Fitting a nanobody to an ABM domain protein

How does a binder grip a surface that is both greasy and charged? The site on this ABM domain-containing protein from Porphyromonadaceae mixes hydrophobic helical side chains with arginines, glutamates and neighbouring strands that carry lysines. A partner has to cover the nonpolar parts without stranding the polar groups. Here that partner is a 122-residue nanobody. All the structures and changes in binding below are computed, and none is measured.

The target sequence: MIRINVALRVKLENKEKLIEVLRELAVKSRQENGCIGYDIFSNMMEPDRLEIIETWANADVLETHRNTEHFIRLVPQMIALSEEKTTDKFTYEVI

The starting nanobody: QVQLQESGGGLVQAGGSLRLSCAVSGSLSSGYALGWYRQAPGKQREFVASITNSGITFYRDSVKGRFTISRDNAKNTVYLQMNSLKPEDTAVYYCNALELYDDFWGDPELYWGQGTQVTVSS

The predicted pose of the binder on its target:
């Protein structure tokens, strides 16, 4: 299984718009085969920080995800609304 | 390092047609999508159309049947054919490239052009 953590920083004036984009991205991504989880978090200590936590079955389903209509339409909007974006990717197994 | 340059904007009467071009220079990985967004004064930049590296196209509902996105890989150019233009299509049109990289280690990267003005008069 693969975990992806995307940390976003947003100007507060753009936060509501960014959440709207992220909400649609999450809803549509959860419907994909091999999406185990796709969740959006607001940081309780830093109001300008959001995090996307994704869990995918394998690399092949991630390749499919990156070619979906919602990814290609919404990810550019997410990037344009964000001041900073960092991504961590992990392989893992449940122990 | 990737640069995009739009051309083909202008003034056109309602019902008319324009063809936008976007020349892409620099190195892109093998996995990328090209697209068009637009922004009217005082509004957010909105999605218009995109085309994947494999040629799959996506459109905003309000432009389906009127606009056609295409690409010429030999010229590294993406086109937006705009037919049956309406005054509400008036905006600055931006070309973009979404680079996806070949492996899952790379982050998506987004490149924008400078924009080209399209004005549709009634």

Residues are numbered sequentially along each chain, without an antibody numbering scheme. At the start, the binder's CDR3 loop reaches from the target's helical F71 and P76 to its strand residues K85, T87 and K89, while CDR1, CDR2 and the framework gather around target I72 and R73. Each round makes one or two swaps in the parent, the best design so far.

Round 1 swaps Y to S at position 101, in CDR3, and the predicted consequence for complex formation is no real difference. The tyrosine only grazes target R66, while the serine variant makes a backbone hydrogen bond to it. The ring seems dispensable, but the new bond brings no clear benefit, and the parent stays.

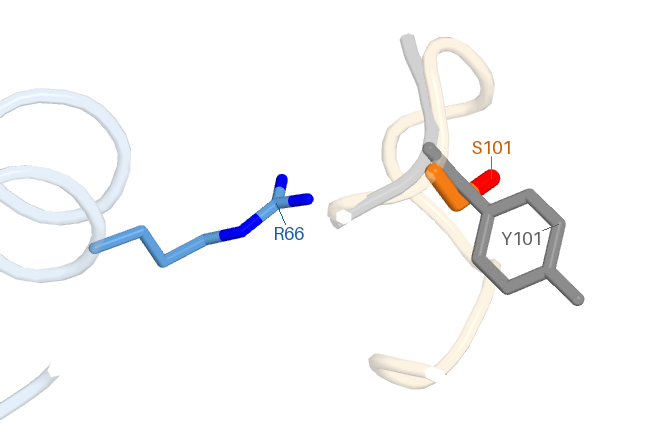
Y to S at position 101 beside target R66, with the old side chain gray, the new one orange and target residues blue. Throughout, dashed lines are the polar contacts of just the one model drawn; the discussion ignores those that don't recur across predictions.

Round 2 swaps W to L at position 105, also in CDR3. Modelled target engagement is comparable to the parent's. The tryptophan has little contact with target K89, and the leucine variant hydrogen-bonds to that residue through the backbone, which needs no particular side chain. Tryptophan is kept.

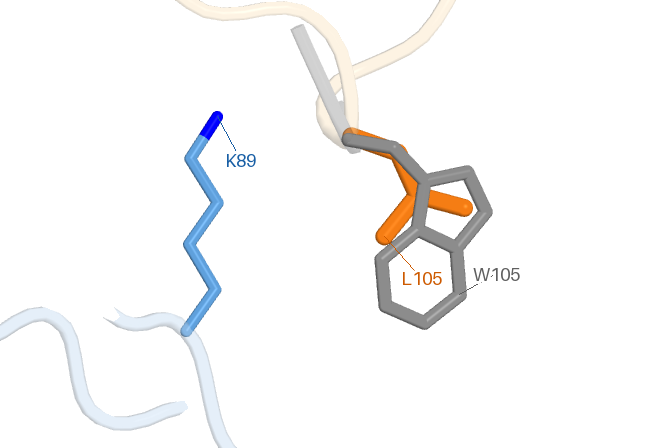
W to L at position 105, with target K89.

Round 3 swaps Y to R at position 101, and one would expect this variant to bind about as tightly as the parent. Arginine, like tyrosine, merely brushes target R66. Aromatic, small and positive side chains fare alike here, suggesting that this one contributes little. The parent is unchanged.

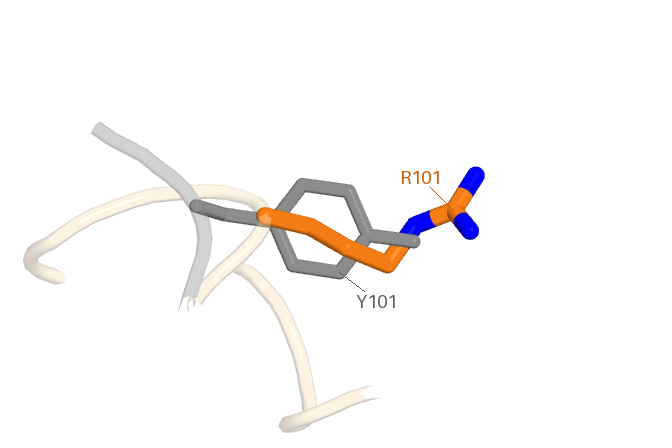
Y to R at position 101, with no target residue near enough to draw.

Round 4 swaps A to Y at position 33, in CDR1. Predicted binding afterwards is about the same. Tyrosine keeps alanine's packing on target I72 and adds hydrogen bonds to N67 and the backbone of R66. However, binder L98 and P108 both lose contact with target F71, so the gains and losses may cancel. Alanine stays.

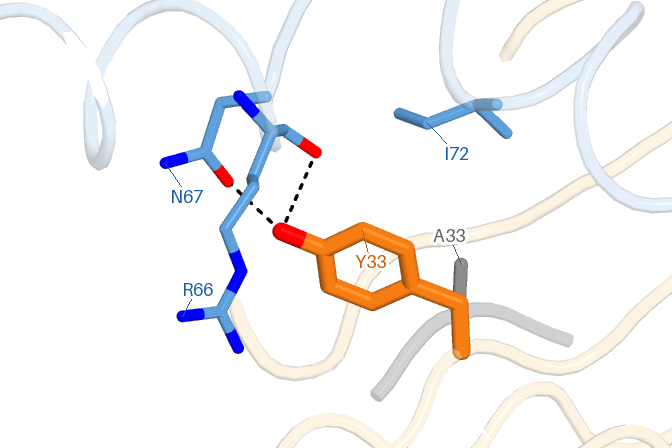
A to Y at position 33, with target R66, N67 and I72.

Round 5 swaps L to T at position 110, in CDR3, and the prediction classes it as affinity-enhancing. Leucine rests on target P76 and I79, the shorter threonine on I79 alone. Elsewhere, binder Y37 gains a hydrogen bond to the backbone of target I72, binder N96 packs on P76, and binder L98 reaches I72. Less bulk may let these residues settle closer to the helical surface. This variant becomes the parent.

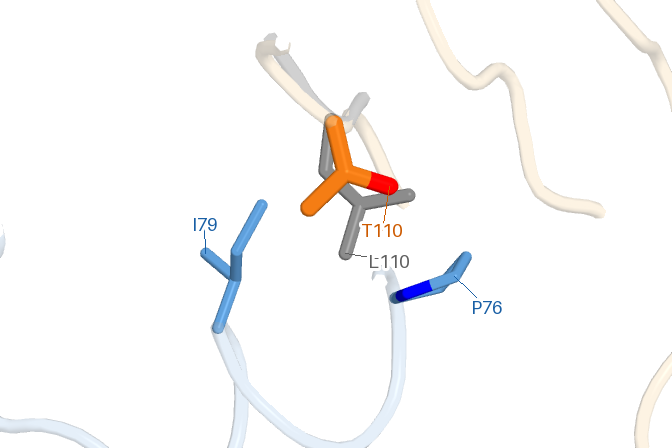
L to T at position 110, with target P76 and I79.

Round 6 pairs S to F at position 50, in CDR2, with W to D at position 105. In silico, it looks like a downgrade. Where serine hardly meets target I72, phenylalanine packs on P76, Q77 and A80, and the aspartate forms a salt bridge with target K89. But the binder shifts, and its Y37 loses both its packing on P76 and its hydrogen bonds to the backbone of I72 and R73. That displacement may outweigh the new contacts, though neither swap can be blamed alone. Both are dropped.

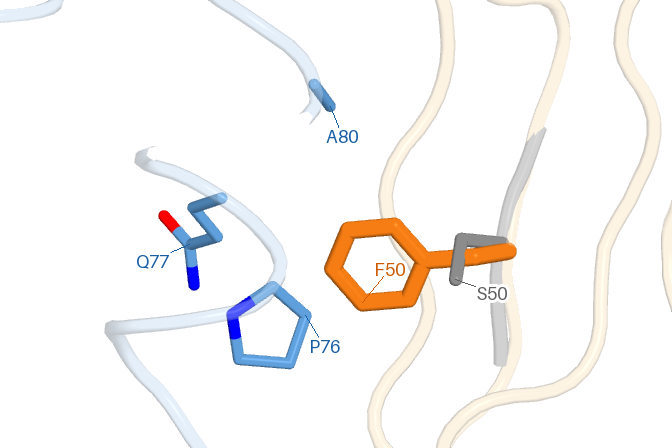
S to F at position 50, with target P76, Q77 and A80 and the old binder laid onto the new pose.

Round 7 swaps L to A at position 98, in CDR3, with a large predicted loss in complex formation. Leucine sits against target F71, I72 and P76, in the middle of the hydrophobic patch. With alanine, no reliable binding arrangement emerges. A methyl group probably cannot fill that space, and leucine stays.

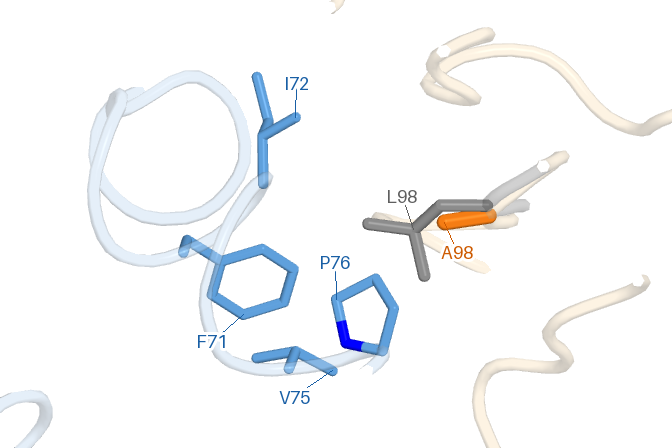
L to A at position 98, with target F71, I72, V75 and P76.

Round 8 swaps F to H at position 58, in CDR2, and computed engagement falls far below the parent's. Phenylalanine lies across target T68, E69 and I72, whereas histidine retains only E69. Binder L100 also loses its backbone hydrogen bond to target R66 and its packing on F71. The smaller, more polar ring appears to be a poor cover for this surface, and it is discarded.

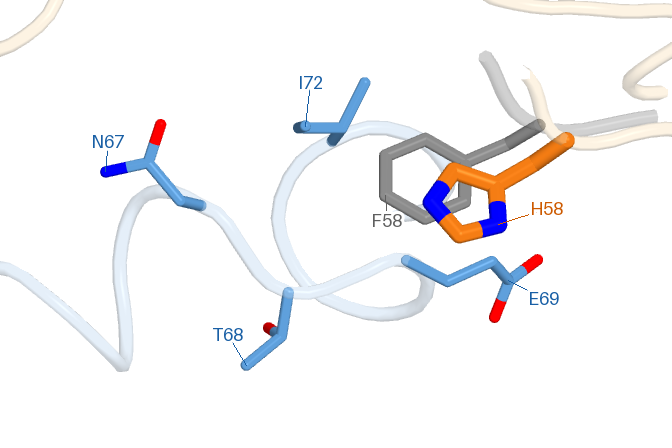
F to H at position 58, with target N67, T68, E69 and I72.

Round 9 swaps F to I at position 104, in CDR3, and one would expect tighter binding than the parent's. Both residues pack on target A59 and make a backbone hydrogen bond to K89, so their own contacts do not explain the difference. The gain is next door, where binder W105 now packs on K89, perhaps because a compact, branched neighbour positions it better. The new parent carries T110 and I104.

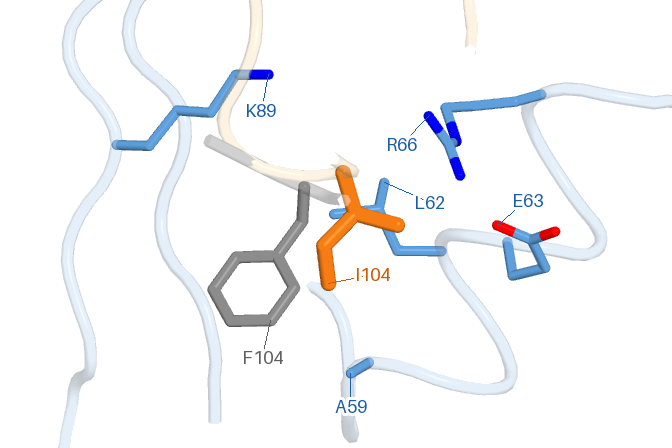
F to I at position 104, with target A59, L62, E63, R66 and K89.

Round 10 swaps P to L at position 108, in CDR3. Binding is predicted to be weaker. Leucine still touches target F71, but the backbone hydrogen bond to K85 goes. Binder L100 gives up R66 and F71 while picking up I72, and binder D107 stops packing on target T87. Proline restricts the backbone, so its removal plausibly unsettles the loop. Proline stays.

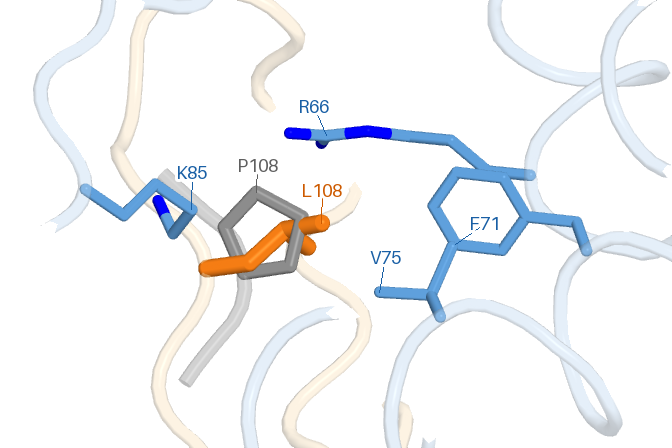
P to L at position 108, with target R66, F71, V75 and K85.

Round 11 swaps T to Y at position 110, which comes out as strongly affinity-reducing in the prediction. Tyrosine packs on target I79, as threonine does, but the surroundings rearrange. Despite some new packing, binder R45 and L100 lose their backbone hydrogen bonds to target Q77 and R66 respectively, and binder F58 leaves I72. Threonine, leucine and tyrosine fare progressively worse here, which suggests limited room. Threonine is retained.

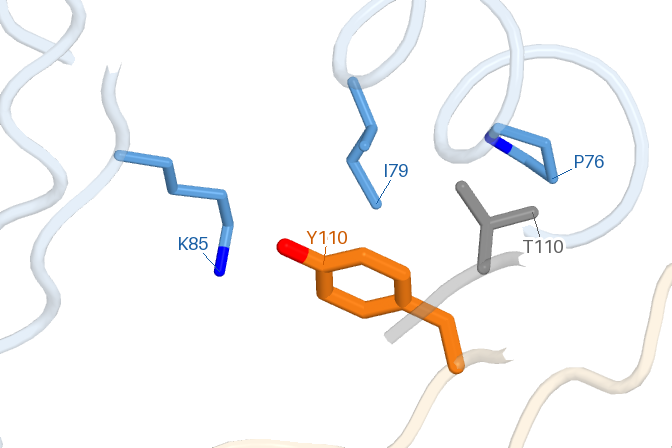
T to Y at position 110, with target P76, I79 and K85.

Round 12 swaps L to F at position 98, and computationally this is a step down. The ring keeps target F71, I72 and P76 and adds V75. Yet binder N96 comes off P76, binder D107 loses its packing on T87, and the bond from binder R45 to Q77 disappears. Alanine seems too small and phenylalanine too bulky, so leucine remains.

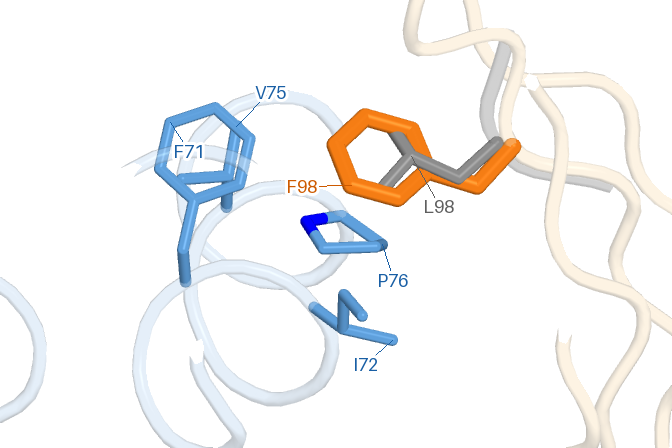
L to F at position 98, with target F71, I72, V75 and P76.

Round 13 swaps F to Y at position 58, and the predicted consequence is a loss in complex formation. Tyrosine keeps target E69 but lets go of I72. Binder W112 reaches target A80, and binder G106 gains a backbone hydrogen bond to R66 while L100 loses its own. The added hydroxyl may disturb how the ring sits. The parent stands.

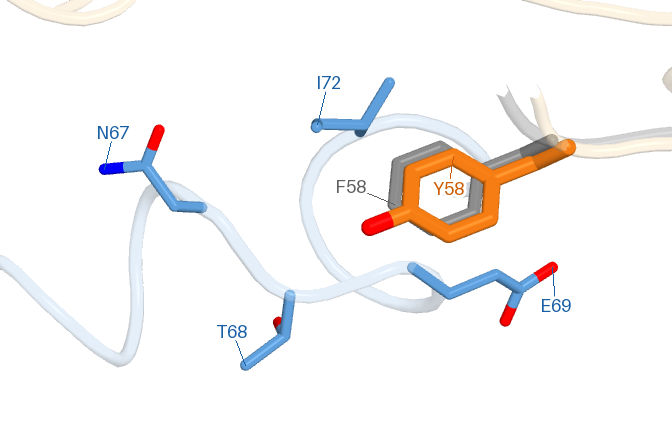
F to Y at position 58, with target N67, T68, E69 and I72.

Round 14 swaps D to S at position 107, in CDR3, and modelled engagement is reduced. Aspartate forms a salt bridge with target K85, and both hydrogen-bonds to and packs on T87. Serine manages only a hydrogen bond to K85. A neutral hydroxyl is probably a poor substitute for a carboxylate on this lysine-bearing strand, so aspartate stays.

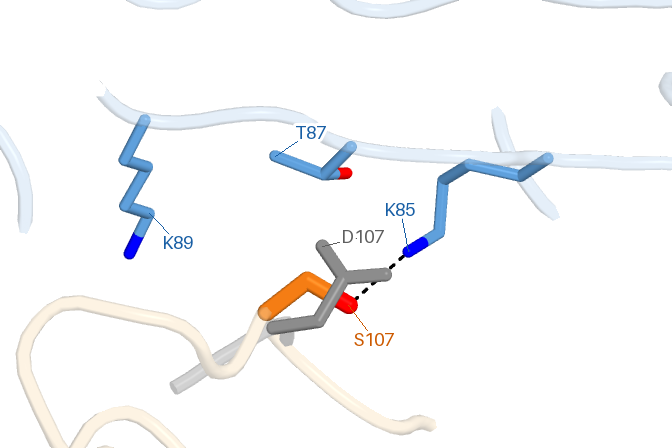
D to S at position 107, with target K85, T87 and K89.

Round 15 swaps F to I at position 58, and one would expect weaker binding. Isoleucine preserves the packing on target E69 and I72. Binder D107 gains a salt bridge with K89, while P108 loses its backbone hydrogen bond to K85. These contacts offer no clear explanation, although a flat ring may fit better than a branched chain. Phenylalanine is kept.

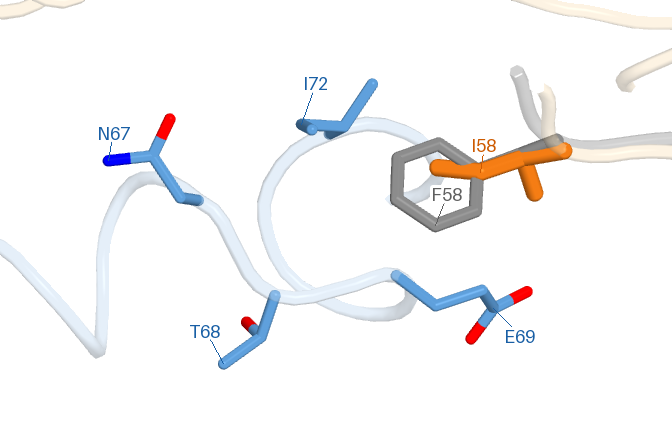
F to I at position 58, with target N67, T68, E69 and I72.

Round 16 combines L to I at position 100 with W to D at position 105, both in CDR3. Predicted binding is weaker. Isoleucine packs on target R66 but lacks leucine's backbone hydrogen bond to it and its contact with F71. Tryptophan by now lies on target I2, K89 and T91, whereas aspartate finds no lasting partner. Binder R45, F58 and P108 lose contacts too. Either swap could be responsible, and neither is kept.

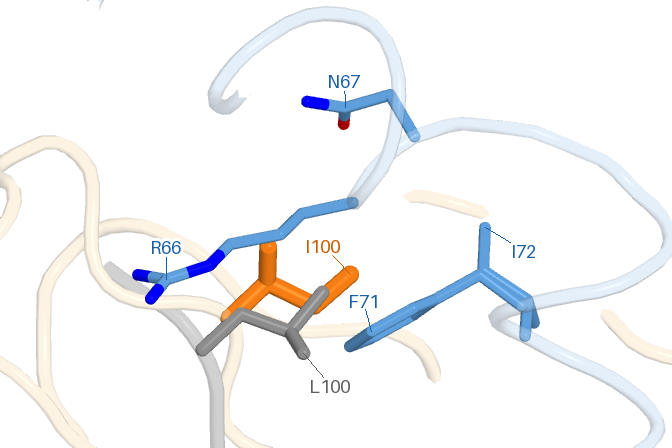
L to I at position 100, with target R66, N67, F71 and I72.

Round 17 combines T to M at position 52 with F to Y at position 58, both in CDR2, and the pair is predicted to be affinity-neutral. Threonine scarcely reaches target I72, but the longer methionine packs on N67 and I72. This time Y58 holds both E69 and I72. Since tyrosine alone is a loss, methionine appears to compensate, though not enough to replace the parent.

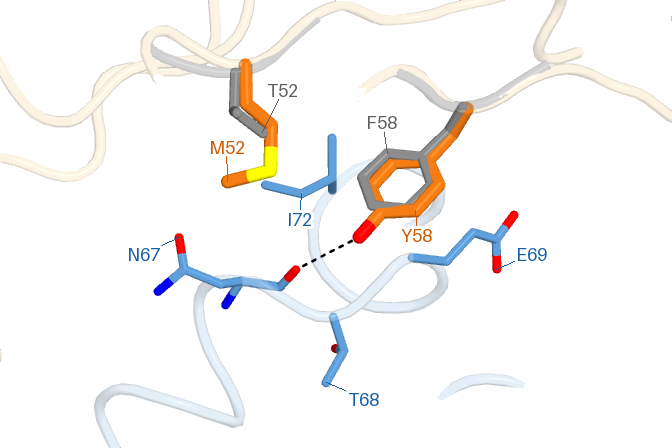
F to Y at position 58 and T to M at position 52, with target N67, T68, E69 and I72.

Round 18 pairs N to R at position 96 with P to K at position 108, both in CDR3. In silico, this looks like a major downgrade. In the parent, asparagine packs on target P76, and proline touches F71 and makes a backbone hydrogen bond to K85. The variant yields no trustworthy pose. Long, positive side chains probably suit neither the hydrophobic patch nor the nearby lysines, but their separate effects are unknown. Both are dropped.

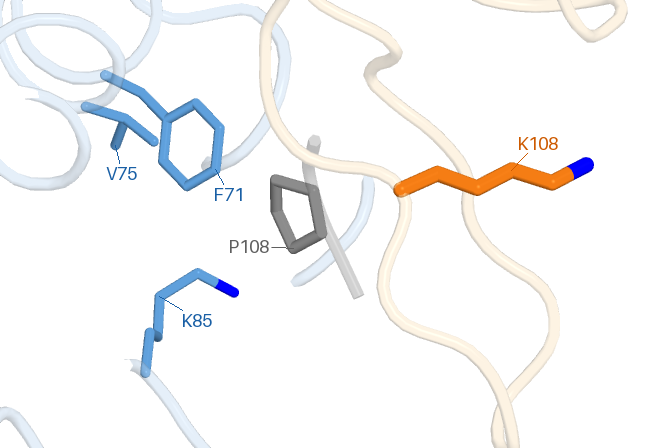
P to K at position 108, with target F71, V75 and K85 and the variant laid onto the earlier design's pose.

Round 19 combines F to Y at position 58 with G to A at position 106, in CDR3, for a predicted gain in complex formation. Tyrosine again touches only target E69. Glycine makes a backbone hydrogen bond to target K89, and alanine bonds this way to both K89 and R66. Binder D107 adds a salt bridge with K89, P108 reaches V75 and W112 reaches A80, while I104 and P108 lose backbone hydrogen bonds.

Because tyrosine alone weakens predicted binding in this same parent, the credit points to alanine, at least alongside Y58. Its methyl group may steady a loop that glycine leaves flexible. Unlike in round 13, binder L100 also keeps its bond to target R66. Both swaps are carried forward.

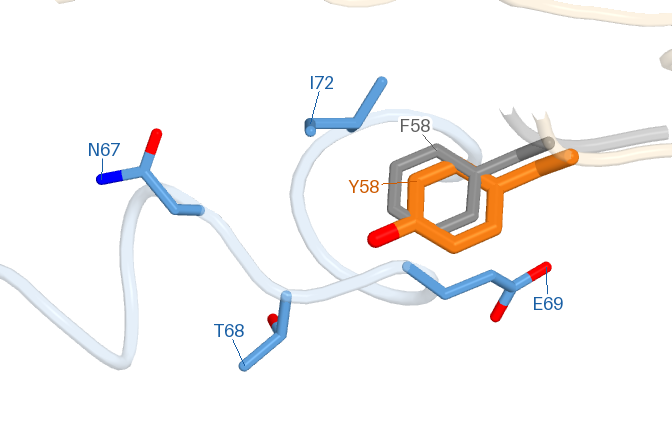
F to Y at position 58, with target N67, T68, E69 and I72.

That variant, carrying Y58, I104, A106 and T110, is the best overall. It is predicted to bind far better than the starting design, with a confidently modelled interface.

The final sequence: QVQLQESGGGLVQAGGSLRLSCAVSGSLSSGYALGWYRQAPGKQREFVASITNSGITYYRDSVKGRFTISRDNAKNTVYLQMNSLKPEDTAVYYCNALELYDDIWADPETYWGQGTQVTVSS

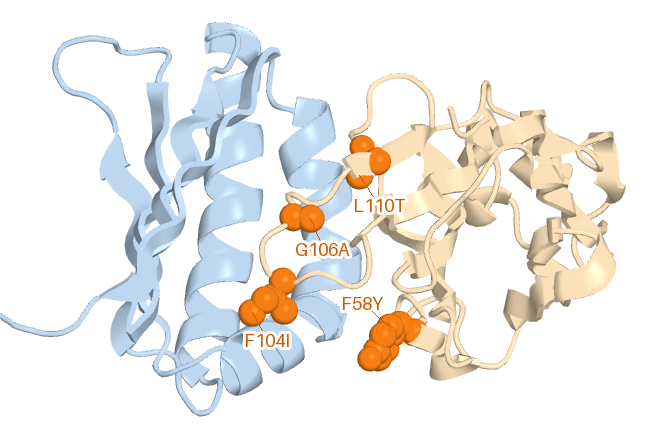
The whole final complex, with the target pale blue, the binder pale orange and the side chains that differ from the start as orange spheres.

So what does this target want? The predictions favor closely fitted hydrophobic cover over its F71, I72, V75 and P76, supplied by binder L98, L100 and P108, with a small threonine at 110 beside target I79. Framework Y37, R45 and F47 support this around target R73 and Q77. Along the strands, they favor an acidic binder D107 facing K85 and K89, with W105 lying over I2, K89 and T91. They also favor a compact isoleucine at 104 and, alongside Y58, an alanine at 106 whose backbone bonds to R66 and K89.

At binder position 58, phenylalanine does best among the single swaps, and tyrosine holds up only with a second change. Position 101 looks tolerant. The predictions argue against shrinking or enlarging L98, adding bulk at 110, removing the proline at 108 or the charge at 107, introducing positive residues at 96 and 108 together, and gaining new contacts at the cost of the existing fit.